# Changing a nanobody against a spider LRRCT domain-containing protein

The target was an LRRCT domain-containing protein from Araneus ventricosus: MPRIQSLNLSNNKLSTIPDGVFSQIQHRLSNLELDDNPLNCDCGFNWLISNKPKYSWTGKCATPEKLKGKSIKDLKSNDLDSCH

The starting nanobody, numbered sequentially along its chain, was: QVQLQESGGGLVAAGGSLRLSCAASGNTEPFLYMGWYRQAPGKERELVASIYIFGITKYADSVKGRFTISRDNAKNTVYLAMASLKPEDTAVYYCAAIDEVDDVNKPILLGDIDYWGQGTQVTVSS

Predicted complex (target, then binder):
């Protein structure tokens, strides 16, 4: 039985999130903290948008420029152009 | 049963390169933490490099700029690329993994490691 846990990744140099990583760990998370990372809000965030977990999560986009400052919890599918 | 299997060790001349691999099996989900540790005779086991599932990496000062850790989640494998090897890098290299990590900014102690590999010998000749 997988354990539910909080994962704090804040204050790091994360920019690119590998495709599919969130889906592999979603059932283990109660909180996901990504504040103060230079997040590039690209296709790696599609899973979060489609399956928004009921858990709390934080972080803001640093790139692309059109999404700068936007909280990742507020991303929508049309924010993530051309995920190929 | 989780198992970690190292490979890629051997004898290499100073200045040479090696690439270590650690294949994990028996886990149903990716480890949140994987790392490489080493132990020379008469010394304590020490961290060489570590990588968290989202690609956050940390390195011992003695290997920065020479060693690179990476992981391939699809193959359930972590790698250590070692370049510019020195005789001081001679040691048994161990793969390590942790099931539960809640904060990547907290220090990892040896006692926190859930799984160890059997080790692979790296010997660097002058």
């Amino acid at each position: 039985m997988p354990r539910i846990q909080s994962l704090n990744l804040s204050n790091n140099k994360l920019s690119t999130i590998p495709d599919g990583v969130f889906s592999q760990i979603q059932h283990r998370l109660s909180n996901l903290e990504l504040d103060d990372n230079p997040l590039n809000c690209d296709c790696g965030f599609n899973w979060l948008i489609s399956n928004k977990p009921k858990y709390s999560w934080t972080g803001k986009c640093a790139t692309p420029e059109k999404l700068k400052g936007k909280s990742i919890k507020d991303l929508k599918s049309n924010d993530l152009d051309s995920c190929h | 049963q989780v198992q970690l299997q190292e490979s890629g060790g051997g004898l290499v001349a100073a200045g040479g390169s090696l690439r270590l691999s650690c294949a994990a099996s028996g886990n149903t989900e990716p480890f949140l933490y994987m790392g490489w540790y080493r132990q020379a005779p008469g010394k304590e086991r020490e961290l060489v490099a570590s990588i968290y599932i989202f690609g956050i990496t940390k390195y011992a000062d003695s290997v920065k700029g020479r060693f690179t850790i990476s992981r391939d989640n699809a193959k359930n494998t972590v790698y250590l690329a070692m370049a510019s090897l020195k005789p001081e890098d001679t040691a048994v290299y161990y793969c390590a993994a942790i099931d539960e990590v809640d904060d990547v900014n907290k220090p990892i102690l040896l006692g926190d490691i859930d799984y160890w590999g059997q080790g692979t010998q790296v010997t660097v000749s002058s």

All structures and binding outcomes here came from computation, and none was measured.

## P30->I + E100->F

We began with nanobody P30, which rested on target Q24, and E100, which grazed target R3 and Q5. This mutant came out ahead in the prediction and became the parent, the design carried forward. I30 kept Q24 and added a backbone hydrogen bond to target R28, while F100 lay against R3, Q5 and R28. Aromatic rings pack well on arginine, though either change could have helped.

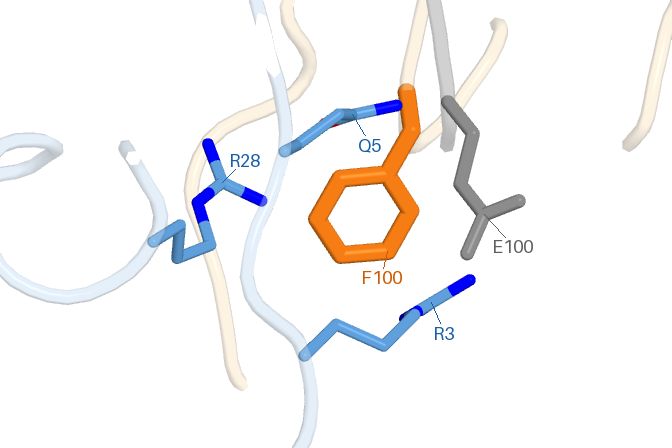
E100->F beside target R3, Q5 and R28, with the old side chain gray, the new one orange and target residues blue. Here and below, any dashes link polar atoms that lie close in one sampled model; the discussion ignores those that don't recur across predictions.

## L32->V + F54->Y + V104->F

Nanobody L32 brushed target I25 and R28, and F54 sat among target L9, L14, V21, F22 and I25. V104 paired backbones with target N8 and touched L9. Predicted affinity fell sharply, with no reliable pose. A tyrosine hydroxyl may have suited that greasy patch poorly, but this was untested alone.

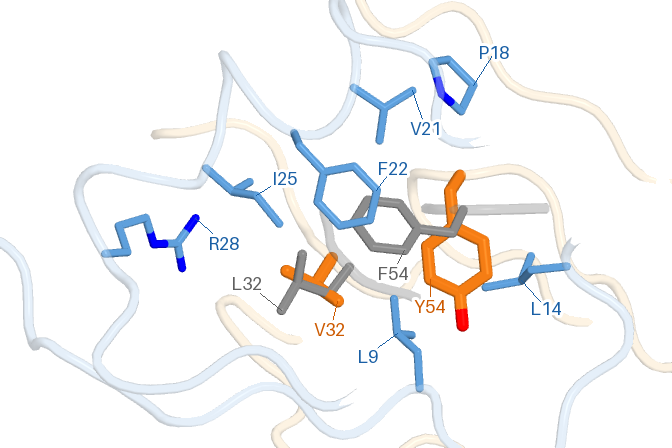
F54->Y + L32->V near target L9, L14, V21, F22 and I25.

## E29->D + V101->G

The parent's E29 hydrogen-bonded to target H27 and leaned on R28, while V101 skimmed target L7. The modelled interface deteriorated badly. D29 lost H27 and hardly reached R28, G101 made only faint contact, and nanobody D103 lost its hydrogen bond to target N8. Aspartate kept the charge but was probably too short.

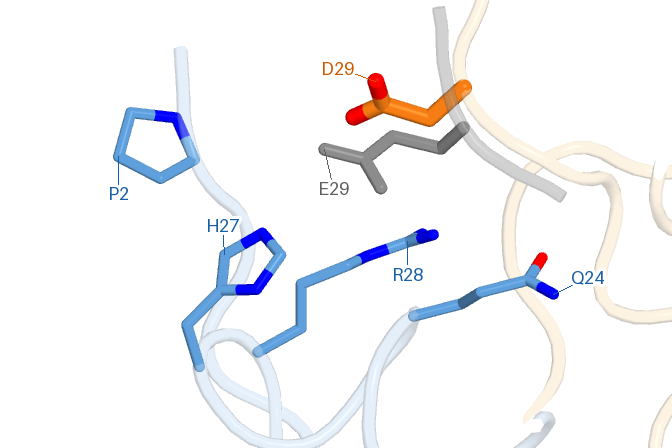
E29->D with target Q24, H27 and R28.

## I30->L + L32->I

Next came swaps between isomers, at nanobody I30, against target Q24 and R28, and L32, at the fringe of target I25 and R28. Predicted binding was essentially unchanged, and the parent stayed. L30 reproduced the old contacts and I32 remained peripheral, suggesting that branching mattered little here.

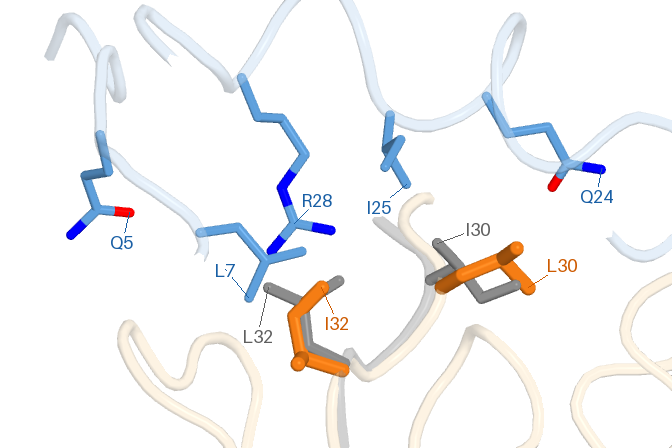
I30->L + L32->I near target L7, Q24, I25 and R28.

## D99->Y + D103->L

Nanobody D99 lay just within reach of target R28, and D103 hydrogen-bonded to target N8. The changes were predicted to weaken binding. Y99 gained a backbone hydrogen bond to R28, but L103 could only rest against N8. Losing that polar partnership may have outweighed the gain.

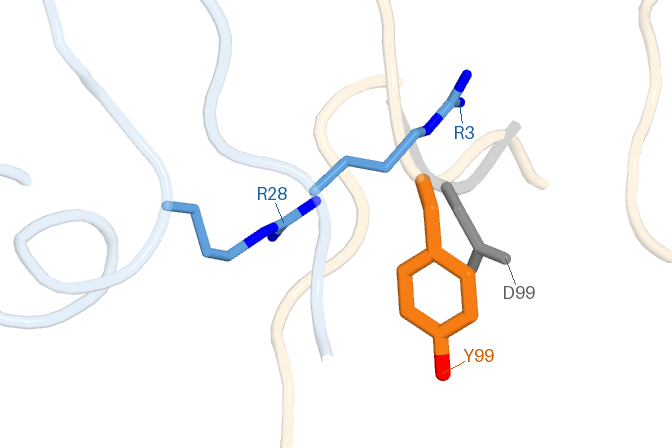
D99->Y beside target R3 and R28.

## I53->L + F54->I + D99->Q

In the nanobody's CDR2, I53 touched target V21 and F54 covered the surrounding hydrophobic patch; in CDR3, D99 grazed target R28. The modelled interface improved, making this mutant the parent. L53 reached target F22 and I25, I54 met L14, I17, V21 and F22, and the backbones of Q99 and V101 bonded to target R28 and Q5, respectively. The aliphatic pair perhaps fitted the patch better, although its share could not be separated from that of Q99.

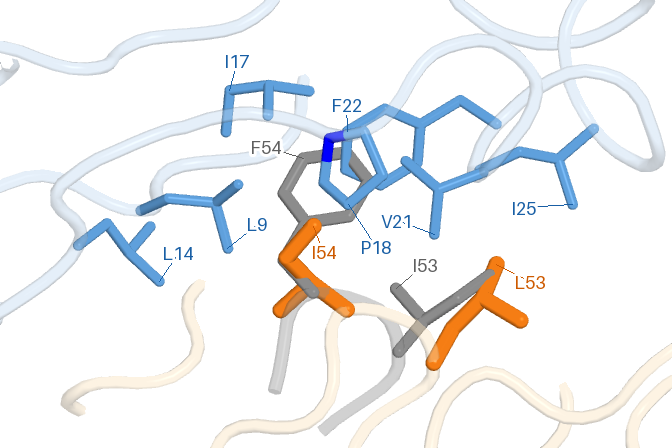
F54->I + I53->L among target L14, I17, V21, F22 and I25.

## L53->F + V104->T

The parent's L53 lay on target F22 and I25, and V104 on target N8 and L9. This mutant came out behind in the prediction. F53 added target L7 and V21, and T104 traded L9 for hydrogen bonds to target N8 and N12. Meanwhile nanobody L32, Q99 and F100 lost contacts, so the local gains may have disturbed the wider fit.

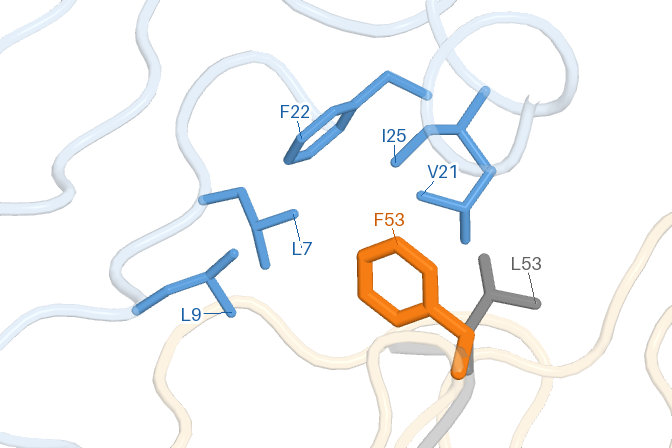
L53->F with target L7, V21, F22 and I25.

## L53->I + D102->E

Here the change at L53, on target F22 and I25, was paired with one at D102, whose backbone bonded to that of target N8. Predicted affinity fell. E102 preserved the backbone bond, but I53 touched only target V21. Leucine's shape seemed better suited to reaching F22 and I25.

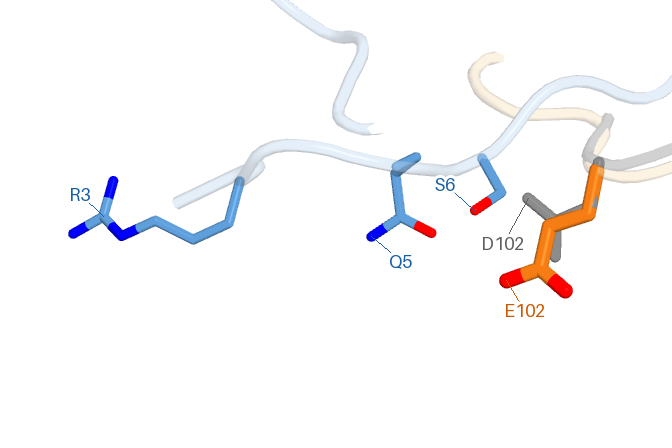
D102->E near target R3, Q5 and S6.

## F100->P + V104->L + N105->R

Along CDR3, F100 contacted target R3 and R28, V104 met N8 and L9, and N105 hydrogen-bonded to the target's S10 backbone and N12. The combination was predicted to destabilize the complex severely. No trustworthy pose emerged to explain why, though proline could have distorted the loop.

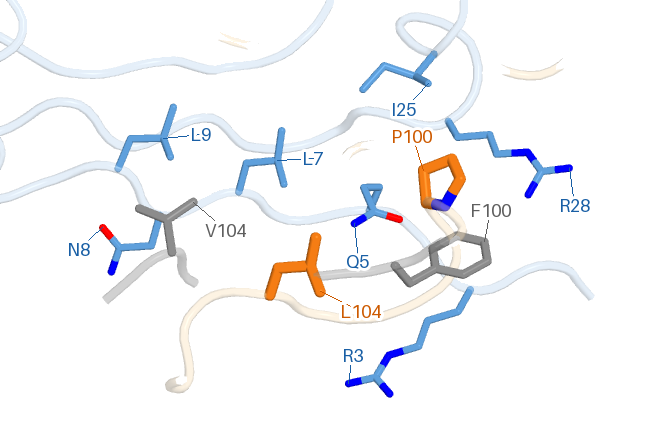
F100->P + V104->L with target R3, N8, L9 and R28.

## E29->L + D103->W + N105->S

These nanobody residues all made polar contacts: E29 with target H27 and, through a salt bridge, R28; D103 with N8; and N105 with S10 and N12. The mutant came out far behind in the prediction and could not be placed with confidence. Disrupting hydrogen bonds in both CDR1 and CDR3 was a plausible cause.

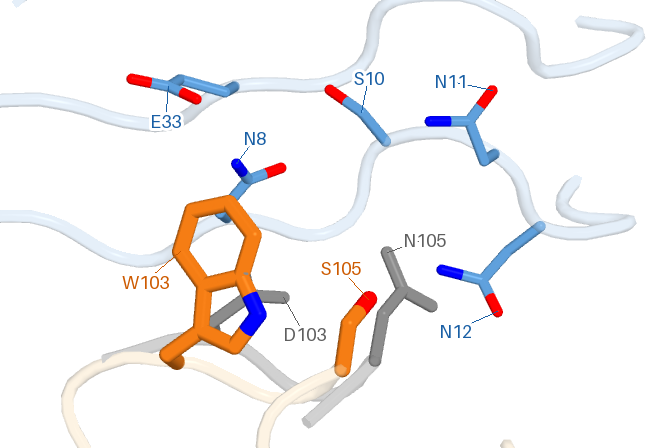
N105->S + D103->W beside target N8, S10, N11 and N12.

## L32->P + D102->F + V104->A

In this parent, L32 touched target L7 and I25, while D102 and V104 paired with the backbone of target N8, and V104 also touched L9. Predicted affinity dropped steeply, and the pose was uncertain. Proline may have strained CDR1, or the other changes may have unsettled the backbone pairing.

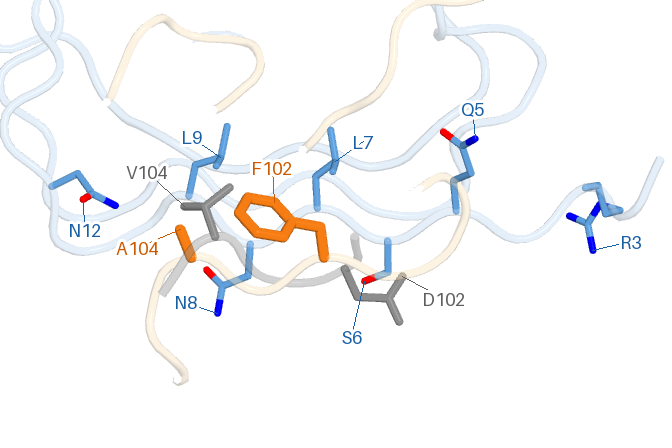
D102->F + V104->A near target L7, N8 and L9.

## I30->F + N105->R

Nanobody I30 sat against target Q24, and N105 bonded to target S10 and N12. The pair of changes was predicted to weaken binding greatly. F30 retained Q24 and made a backbone bond to target R28, but R105 managed only glancing contacts, and nanobody D103 lost its bond to target N8. Arginine was probably too long for the site asparagine had occupied.

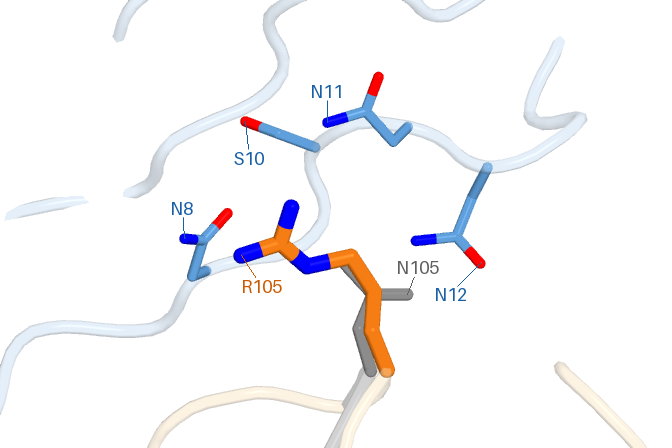
N105->R with target N8, S10, N11 and N12.

## I56->D + F100->Q

The parent's I56 rested on target N12 and L14, and F100 on target R3 and R28. This mutant fell far behind in the prediction, leaving no dependable pose. A charge beside hydrophobic L14, the loss of the ring, or both might have been responsible.

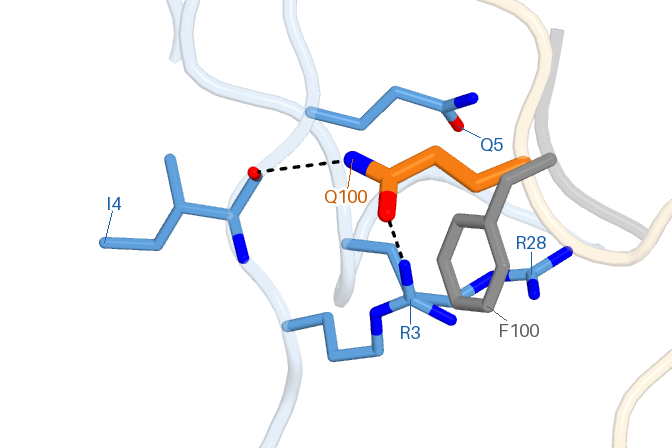
F100->Q beside target R3, Q5 and R28.

## T28->I + L32->N

Nanobody T28 had no consistent target contact, whereas L32 lay against target L7 and I25. Predicted affinity rose, and this mutant became the parent. I28 still found no steady partner, and N32 merely brushed L7 and I25, so their own contacts did not explain the gain. The effect may have been indirect: nanobody E29, L53 and F100 gained packing against target R28, V21 and I25, respectively, although F100 left R3 and the backbone bonds from Q99 and V101 disappeared.

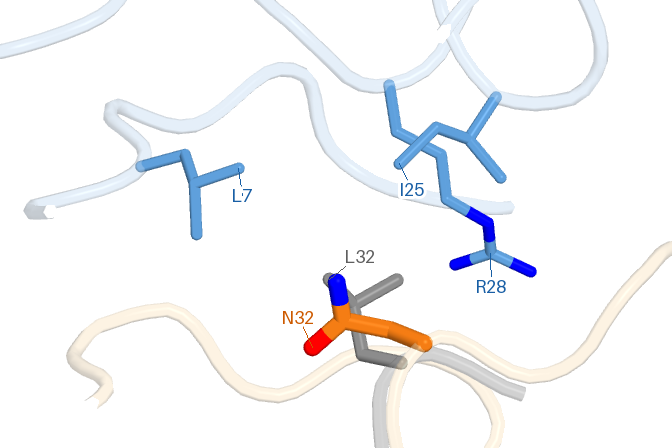
L32->N near target L7, I25 and R28.

## L53->I + I54->F + F100->L

Nanobody L53 and I54 now shared the patch around target V21 and F22, while F100 touched target Q5, L7, I25, R28 and L29. The modelled interface deteriorated markedly. F54 spread widely, but I53 kept only V21, L100 reached only target R3 and Q5, and nanobody E29 lost its bond to target H27. Broader contact at 54 apparently could not compensate.

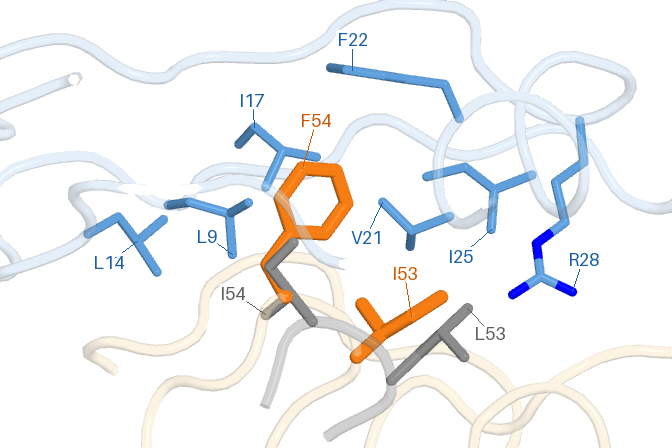
I54->F + L53->I among target L9, L14, I17, V21, F22 and I25.

## E29->I + I54->F + Q99->G

The parent's E29 held target H27 and R28, I54 met target L14, I17, V21 and F22, and Q99 skimmed R28. The changes were predicted to destabilize the complex strongly. Neither I29 nor G99 kept a steady contact, and although F54 again touched more of the target, nanobody L53 lost F22. Removing the salt bridge probably hurt, and the ring may have crowded its neighbor.

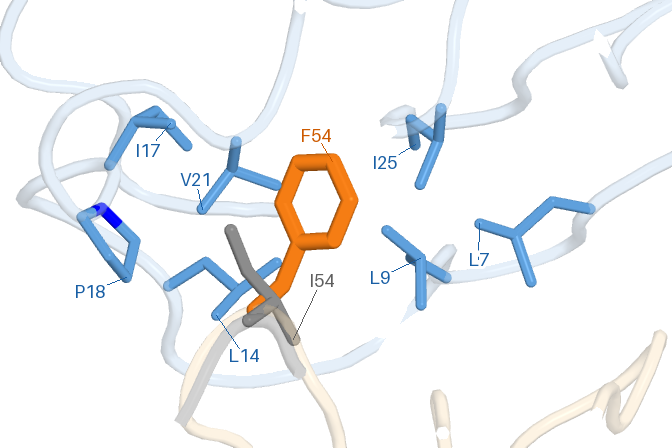
I54->F with target L7, L9, L14, I17, V21 and I25.

## The final design and what the predictions favored

The best design carried T28->I + P30->I + L32->N + I53->L + F54->I + D99->Q + E100->F. It came out far ahead of the start in the prediction, with moderate confidence in its modelled interface.

Its sequence was: QVQLQESGGGLVAAGGSLRLSCAASGNIEIFNYMGWYRQAPGKERELVASIYLIGITKYADSVKGRFTISRDNAKNTVYLAMASLKPEDTAVYYCAAIQFVDDVNKPILLGDIDYWGQGTQVTVSS

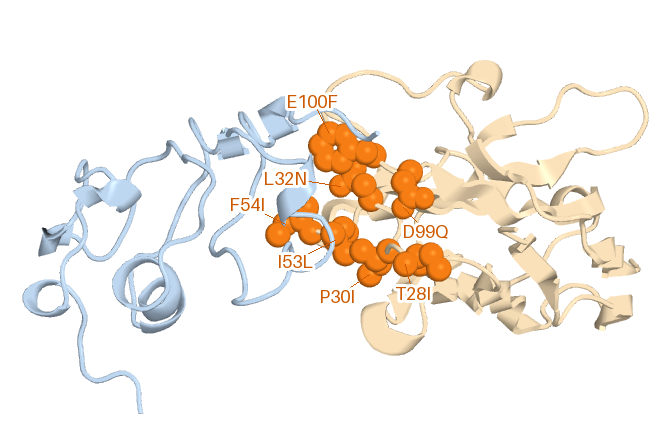
The final complex, with the target pale blue, the nanobody pale orange and side chains that differ from the start as orange spheres.

Because changes always came in groups, the preferences at single positions remained inferences. The predictions favored aliphatic side chains in CDR2, with L53, I54 and I56 covering the target's L14, I17, V21, F22 and I25. They also favored an aromatic ring at nanobody position 100, among target L7, I25 and R28.

Around that core, they favored polar groups of suitable length: glutamate at nanobody 29 for target H27 and R28, aspartate at 103 for N8, and asparagine at 105 for S10 and N12. Nanobody D102 and V104 supplied backbone pairing with target N8, while position 30 accepted isoleucine or leucine against target Q24.

The changes to avoid, as far as these predictions went, were shortening or removing the acid at 29, returning isoleucine to 53, placing rings at 53 or 54 or a charge at 56, removing the ring at 100, and disturbing the nanobody's stretch from 102 to 105.